Nanobody variants against a thioredoxin domain-containing protein

The starting design is a nanobody (VHH) that sits along a strand of its target, a thioredoxin domain-containing protein from a candidate division KSB1 bacterium. All structures here are computed models, and all binding outcomes are predictions rather than measurements.

Target: MEINLVKIQMAPKVLTDRNFDAELVAPGRIVLVIFYDENFSNRYLIEPGLVKLDEQYSQRVKFCRINTRENPKTAERFRIFVIPTILFFQDGKLVESLAGTFPRVEVENIIRKLLTEKEEDRLSLSRS

Starting design: DVQLVESGGGVVQPGGSLRLSCVASGYTSSIIEMGWYRQAPGKEREKVAHIPPDGTANYADSAKGRFTISRDESKNTVYLQMNSLRPEDTAAYYCRALTSLGRGSYWGQGTLVTVSS

Backbone model:
Amino acid sequence: MEINLVKIQMAPKVLTDRNFDAELVAPGRIVLVIFYDENFSNRYLIEPGLVKLDEQYSQRVKFCRINTRENPKTAERFRIFVIPTILFFQDGKLVESLAGTFPRVEVENIIRKLLTEKEEDRLSLSRS
Amino acid sequence: DVQLVESGGGVVQPGGSLRLSCVASGYTSSIIEMGWYRQAPGKEREKVAHIPPDGTANYADSAKGRFTISRDESKNTVYLQMNSLRPEDTAAYYCRALTSLGRGSYWGQGTLVTVSS
Repeated sequence: MEINLVKIQMAPKVLTDRNFDAELVAPGRIVLVIFYDENFSNRYLIEPGLVKLDEQYSQRVKFCRINTRENPKTAERFRIFVIPTILFFQDGKLVESLAGTFPRVEVENIIRKLLTEKEEDRLSLSRS
Repeated sequence: DVQLVESGGGVVQPGGSLRLSCVASGYTSSIIEMGWYRQAPGKEREKVAHIPPDGTANYADSAKGRFTISRDESKNTVYLQMNSLRPEDTAAYYCRALTSLGRGSYWGQGTLVTVSS
């Protein structure tokens, strides 16, 4: 019962062709966008591992999802031909791609790598 | 984007052999590494073998001496020759490609290998 309420509160932000660019504006956070369609949507979005990642990283990573069949302009723009695909954005720029039948742990590995790189960049600028 | 398609899986007896193929298409010039992973039911996915940019094949301990990874550069294809198969080799086998541009990791759909008597 409490788990269901947490899933609702932690559900990825729904993106569309209309709000995509606006939702990429997330100062201080990595924006993680899951591209899906009906064949994979509930399996990946509610799988316990992805819910746990959203809970663990919500302060530093903005989790989003976009249905490619309902939003063809964005799917074409990023050339999304493999479902699922996850795109990782940092400061509005695409920095990582992950596609196909990837293991869940690879998602966390990419998150950790990007967060480490961001902290190193901040420290480097402060020391120059 | 890179798309990977595996093939060659099937059901074999213990001691048998199978050859898996993985064909890459799309922006294949960016691929810097290709490899094979597997996932048995209820277990975590594990590396089996890979070919890094220097071309030197690397194997997990479970695969050494029995499996051979090779690459056909003209066809953007990587192979996994599996000999002396055992029931514990039963798994879905996945091809993975790492790319330099876009810092991407791409996986195929998997091909099922079942080793049973």

Numbering runs sequentially along each chain, without an antibody scheme. Target residues are always marked as such, and all others belong to the binder.

The CDR3 loop and the framework after it pair with the target much like a neighbouring sheet strand: Ser105 makes backbone hydrogen bonds with target Ser97 and Ala99, and Trp107 with target Ala99. Tyr106 rests against that alanine, while Trp107 covers the target loop from Gly100 to Pro103, which Arg45, Tyr94 and Gly108 also contact. Arg96 forms a salt bridge with target Glu106, and Arg103 with target Glu96 and Glu117, although it lies near the positive charge of target Lys113.

For the Gly104Leu+Ser105Gly+Tyr106Phe variant, the interface is predicted to bind far worse than that of the starting design. Originally, Gly104 grazes target Ser97, Ser105 adds a hydrogen bond to target Glu106 to its backbone pairing, and Tyr106 meets target Ala99. The variant cannot be placed reliably. A flexible glycine in the paired segment may loosen it, but the changes cannot be separated.

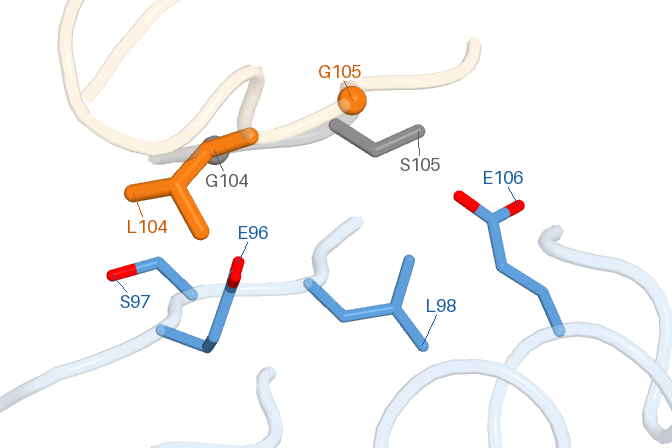
Ser105Gly and Gly104Leu on the earlier pose, with old side chains gray, new ones orange, and target Glu96, Ser97, Leu98 and Glu106 blue. Each close-up shows one of several predicted models, with close polar atoms joined by dashes; the text counts only contacts that most of the models share.

Gly102His+Ser105Thr is worth a look, because it is predicted to impair binding. In the starting design, Gly102 only skims target Val95, Glu96 and Ser97. Histidine adds bulk there, while threonine keeps the hydroxyl of Ser105 but adds a branch beside the paired backbone. Either could crowd the strand, though there is no dependable pose to confirm it.

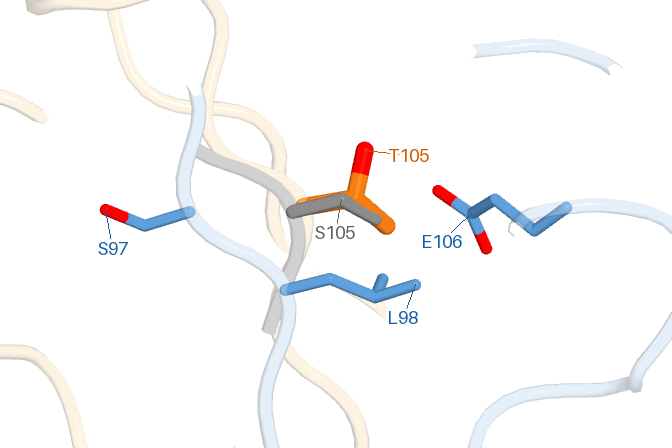
Ser105Thr overlaid on the earlier pose, beside target Ser97, Leu98 and Glu106.

Of the two, the running best and the Gly102Pro+Arg103Ser+Ser105His variant, the better predicted binder is the variant, by a wide margin. Pro102 lies against target Leu94 and Val95, giving nonpolar contact where glycine offers little. Ser103 gives up the arginine's salt bridges and its closeness to target Lys113, instead hydrogen bonding to target Glu96 and pairing backbones with target Ser97. His105 keeps the serine's bonds and also reaches target Glu96 with a hydrogen bond and target Ile110 by packing. A stiffer loop and a better-filled interface are plausible reasons, with no single change isolated. All three changes carry forward.

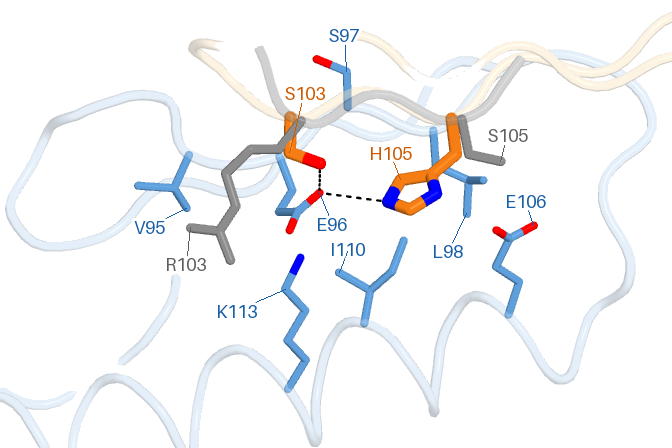
Ser105His and Arg103Ser among target Val95, Glu96, Ser97, Leu98, Glu106, Ile110 and Lys113.

There is reason to expect that Ser100Gly+His105Ala makes binding much weaker than in the new running best. Ser100 has no lasting contact to lose, whereas His105 engages target Glu96, Glu106 and Ile110. Alanine has neither the reach nor the polar atoms to do the same. That is a likely cost, although the variant's placement is uncertain and glycine may also loosen the loop.

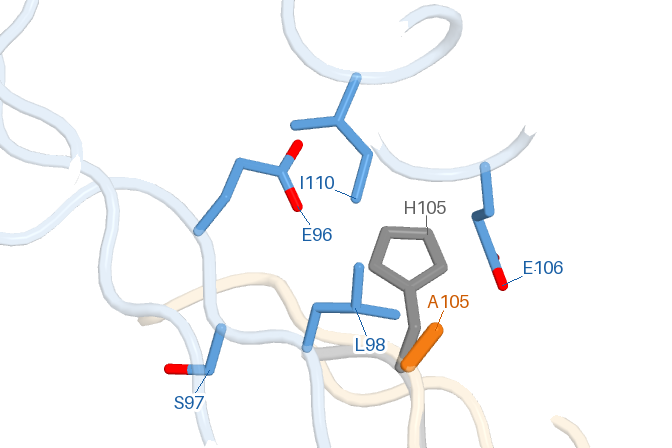
His105Ala on the earlier pose, with target Glu96, Ser97, Leu98, Glu106 and Ile110.

The substitution set Tyr27Arg+Arg96Phe+Tyr106Asn is predicted to underperform the running best by a long way. Beforehand, Tyr27 in CDR1 lies against target Arg79 and hydrogen bonds to it, Arg96 pairs with target Glu106, and Tyr106 covers target Ala99. The variant docks differently, with none of these positions in steady contact. Putting a positive charge by an arginine and removing one from beside a glutamate could both disfavor the earlier pose.

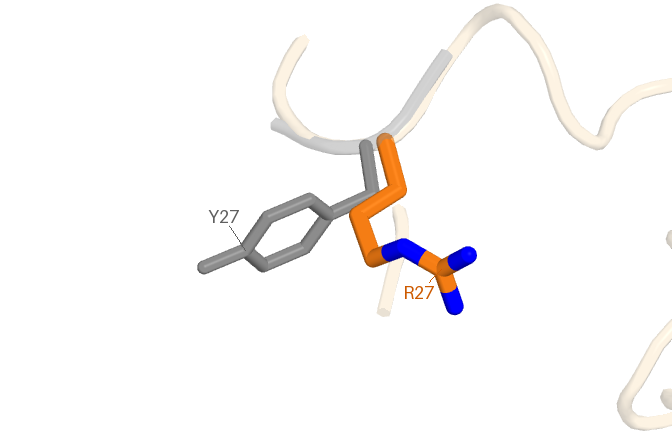
Tyr27Arg with the old binder laid onto the new pose, and no target residue near enough to draw.

For the Leu101Gly+Ser103Arg+His105Ser variant, the modelled interface binds far worse. Leu101 has no stable contact before or after its change. The binder shifts, and positions 103 and 105 lose their bonds along the target strand. Both are back to their starting residues while Pro102 stays, which suggests that proline alone is insufficient, though the new glycine clouds that reading.

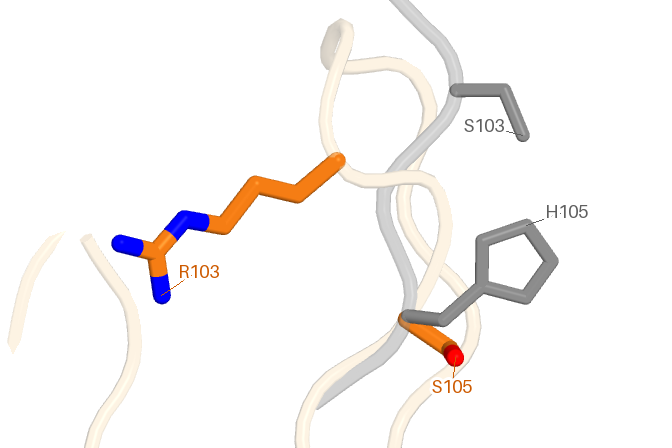
His105Ser and Ser103Arg with the old binder superposed on the new pose, and no target residue in drawing range.

Tyr27Arg+Ser103Gly+Tyr106Trp is worth a look, because it sharply impairs predicted binding. The contacts of Tyr27 with target Arg79, Ser103 with target Glu96 and Ser97, and Tyr106 with target Ala99 all disappear in an altered pose. Charge repulsion, a looser backbone and an oversized ring are each possible causes.

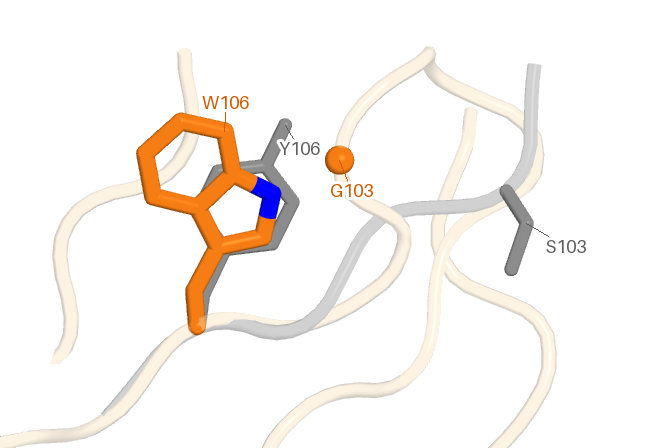
Ser103Gly and Tyr106Trp with the old binder laid onto the new pose, and no target residue close enough to show.

Between the running best and the Gly26Leu+Ser103Arg variant, the better predicted binder is the variant. Gly26 in CDR1 scarcely reaches target Phe81, whereas leucine sets a hydrophobic side chain against the ring. Arg103 lies along target Glu96 and regains the salt bridges to target Glu96 and Glu117, keeping its backbone bond with target Ser97. His105 also gains packing against target Glu96. These gains apparently outweigh the renewed closeness to target Lys113, though each change's share is unknown. Both carry forward into the running best.

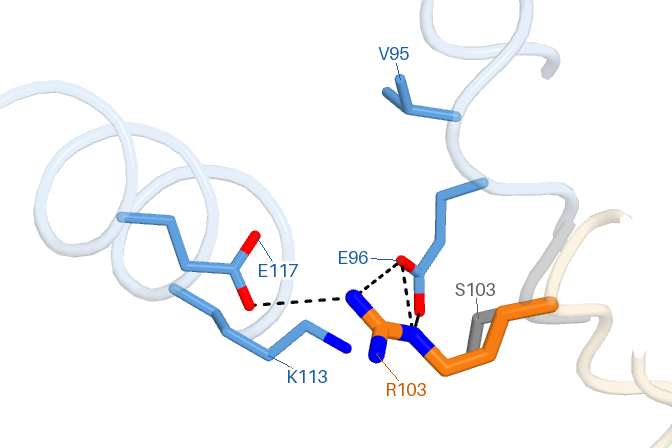
Ser103Arg beside target Val95, Glu96, Lys113 and Glu117.

There is reason to expect that Leu101Gly+Arg103Ser+His105Gln makes binding far weaker. In the running best, His105 hydrogen bonds to target Glu96, nestles against target Glu96 and Leu98, and maintains the strand pairing. The variant sits differently, with no steady contact from any changed position. Serine at 103 is compatible with the strand pairing in an earlier design, so suspicion falls more on losing the histidine ring or adding flexibility at 101.

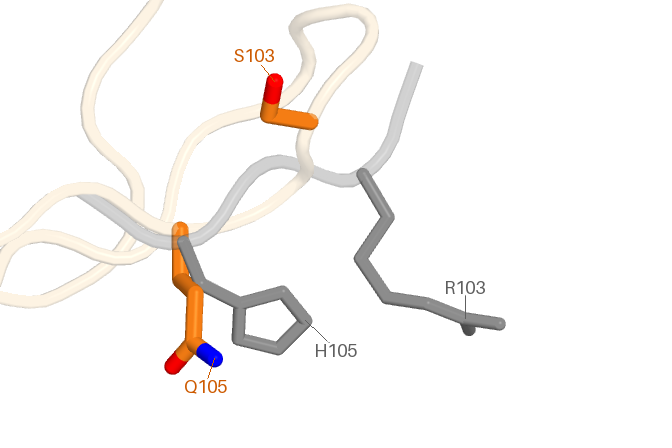
His105Gln and Arg103Ser with the old binder overlaid on the new pose, and no target residue near enough to draw.

The set Leu26Phe+Gly104Asn falls far below the running best in predicted binding. Asn104 turns a glancing contact with target Ser97 into a hydrogen bond, and Arg103 gains a backbone bond with target Val95. However, position 26 loses target Phe81, and Gln3 loses its contact with target Val82. The added hydrogen bonds seem not to compensate for releasing this hydrophobic patch.

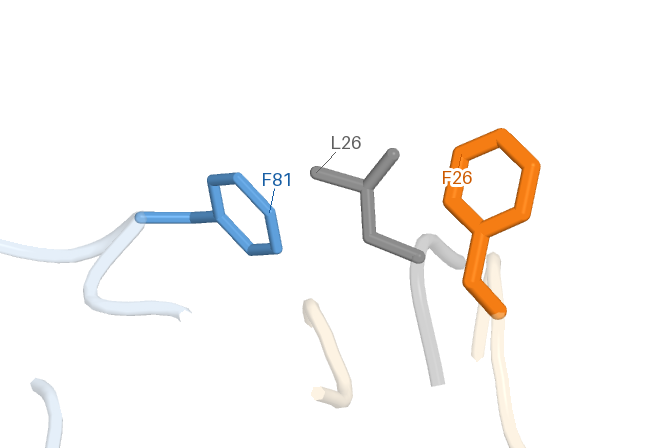
Leu26Phe shown with target Phe81.

The computed annotation for Leu26Gly+Arg103Phe+Gly104Thr is strongly affinity-reducing. Glycine removes the side chain that meets target Phe81, phenylalanine cannot form salt bridges with target Glu96 and Glu117, and threonine adds bulk near target Ser97. No trustworthy pose emerges, so these explanations remain inferences from the old contacts.

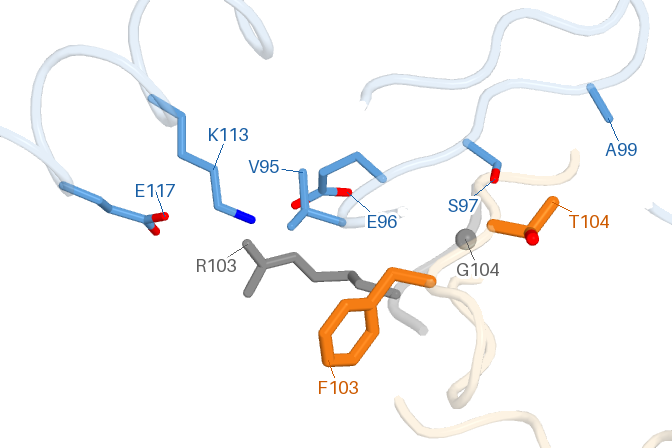
Arg103Phe and Gly104Thr with target Val95, Glu96, Ser97, Ala99, Lys113 and Glu117.

For the Arg103Tyr+Gly104Asn variant, the interface is expected to bind far worse. Tyrosine removes the charge facing target Glu96 and Glu117, and asparagine replaces the glycine next to target Ser97. The model settles on no reliable arrangement. Beyond the lost salt bridges, the loop may need the small size or backbone freedom of Gly104.

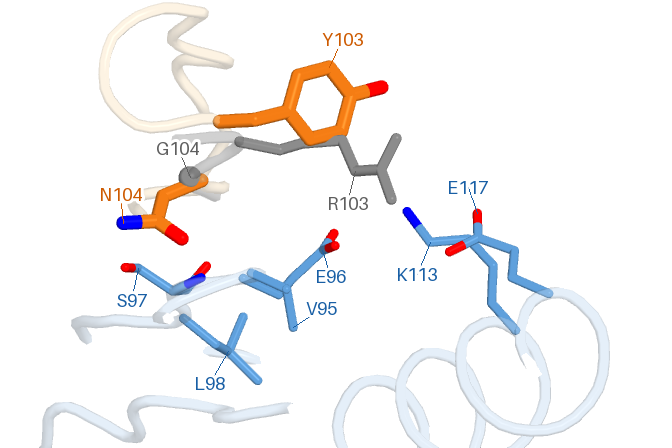
Arg103Tyr and Gly104Asn on the earlier pose, near target Val95, Glu96, Ser97, Leu98, Lys113 and Glu117.

Leu26Met+Pro102Ile+Arg103Asn deserves a look, because it greatly impairs modelled binding. Leu26 and Pro102 touch target Phe81 and Leu94 respectively, and Arg103 holds the target glutamates. None of their replacements keeps a steady contact, and His105 stops packing against target Glu96. Methionine and isoleucine are still nonpolar, so shape may matter, or the lost charge may dominate.

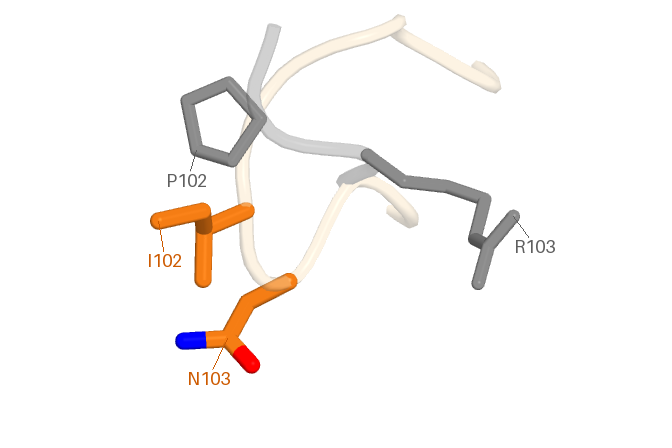
Arg103Asn and Pro102Ile with the old binder laid onto the new pose, and no target residue within drawing range.

Of the running best and the Leu26Ile+Pro102Asp variant, the better predicted binder is the running best, by far. The binder moves, leaving position 26 without target Phe81 and position 102 without target Leu94. Aspartate is a poor partner for leucine and might be repelled by nearby target Glu96, while isoleucine's different branching may also contribute.

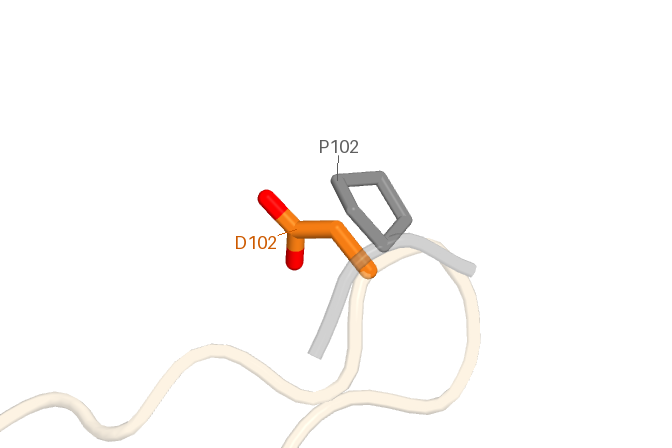
Pro102Asp with the old binder superposed on the new pose, and no target residue close enough to show.

There is reason to expect that Arg103Tyr+Tyr106Lys makes binding much weaker. The salt bridges at 103 and the contact of Tyr106 with target Ala99 vanish as the pose changes. The binder's net charge is preserved, which suggests that placement matters: the positive group suits the target glutamates, and the ring suits the nonpolar alanine.

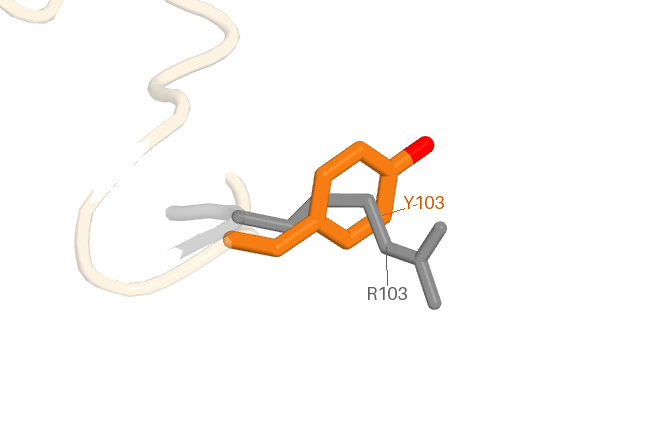
Arg103Tyr with the old binder overlaid on the new pose, and no target residue near enough to draw.

The substitution set Leu26Phe+His105Leu is predicted to underperform the running best. Here Phe26 keeps contact with target Phe81, and both it and Asp1 gain backbone hydrogen bonds to target Arg79. Leu105 preserves the strand pairing and the contact with target Leu98 but loses the histidine's hydrogen bond and packing with target Glu96. That loss may explain the decline, and the retained bulk may explain why it is milder than in the other variants that replace His105.

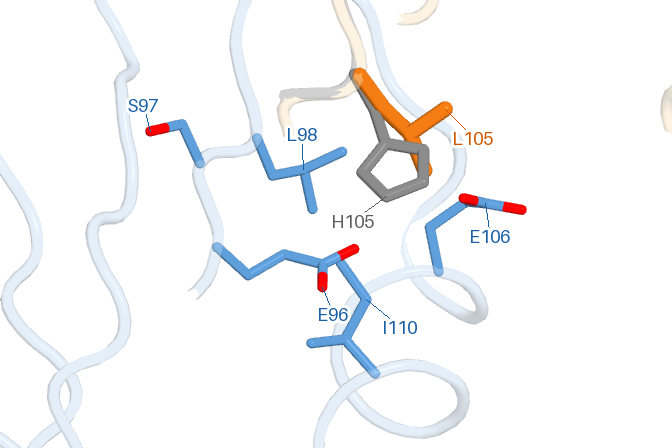
His105Leu among target Glu96, Ser97, Leu98, Glu106 and Ile110.

The computed annotation for Gly104Asp+Tyr106Gly is heavily affinity-reducing. The light touch on target Ser97 and the cover over target Ala99 are both lost, and the binder adopts another pose. A negative charge near target Glu96 and the removal of an aromatic ring could each unsettle the paired segment.

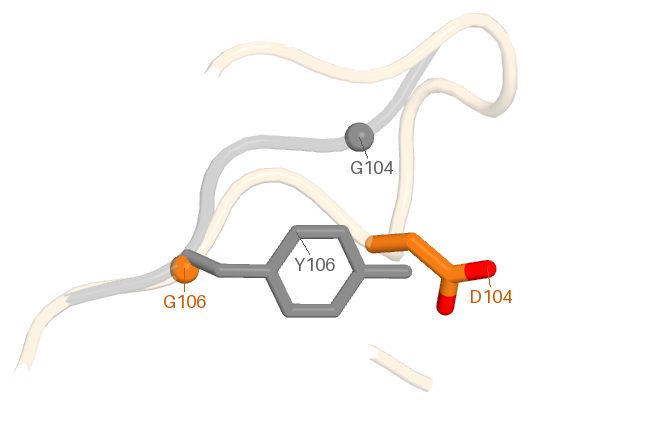
Tyr106Gly and Gly104Asp with the old binder laid onto the new pose, and no target residue in drawing range.

The best design overall is Gly26Leu+Gly102Pro+Ser105His relative to the start, with Arg103 changed and then restored. It is predicted to bind far better than the starting design, and its interface is modelled with confidence.

Final design: DVQLVESGGGVVQPGGSLRLSCVASLYTSSIIEMGWYRQAPGKEREKVAHIPPDGTANYADSAKGRFTISRDESKNTVYLQMNSLRPEDTAAYYCRALTSLPRGHYWGQGTLVTVSS

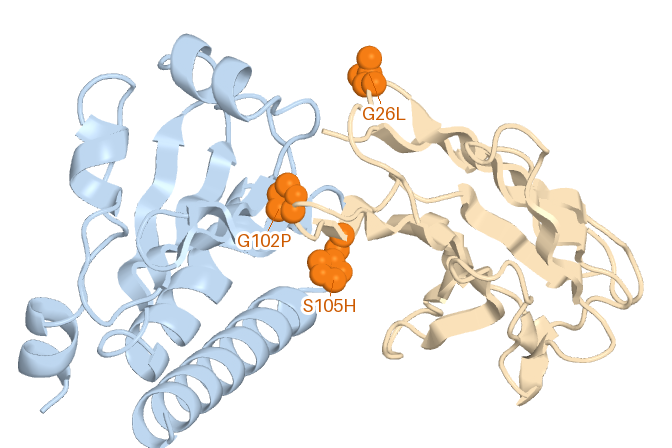
The whole final complex, with the target pale blue, the binder pale orange, and the changed side chains Leu26, Pro102 and His105 as orange spheres.

The predictions favor a binder that pairs its backbone with target Ser97 and Ala99 through positions 103, 105 and 107, while Trp107, Arg45, Tyr94 and Gly108 hold the adjoining target loop. Along that strand, they favor a rigid, nonpolar proline at 102 against target Leu94, and a histidine at 105 that can both pack against target Leu98 and hydrogen bond to target Glu96. Position 103 suits a side chain that engages target Glu96, with the arginine of the best design also reaching target Glu117. In CDR1, leucine at 26 extends the interface to target Phe81, supported by the framework's Gln3 on target Val82 and Asp1 on target Arg79.

The predictions disfavor replacing Gly104 or Tyr106, shrinking His105, adding glycines to CDR3, placing an aromatic ring at 103 or an arginine at 27, and bringing acidic side chains to 102 or 104. Every variant combines changes, so these preferences are inferred from patterns across variants. They point to keeping the strand pairing and the hydrophobic contacts together, since extra hydrogen bonds do not by themselves ensure better predicted binding.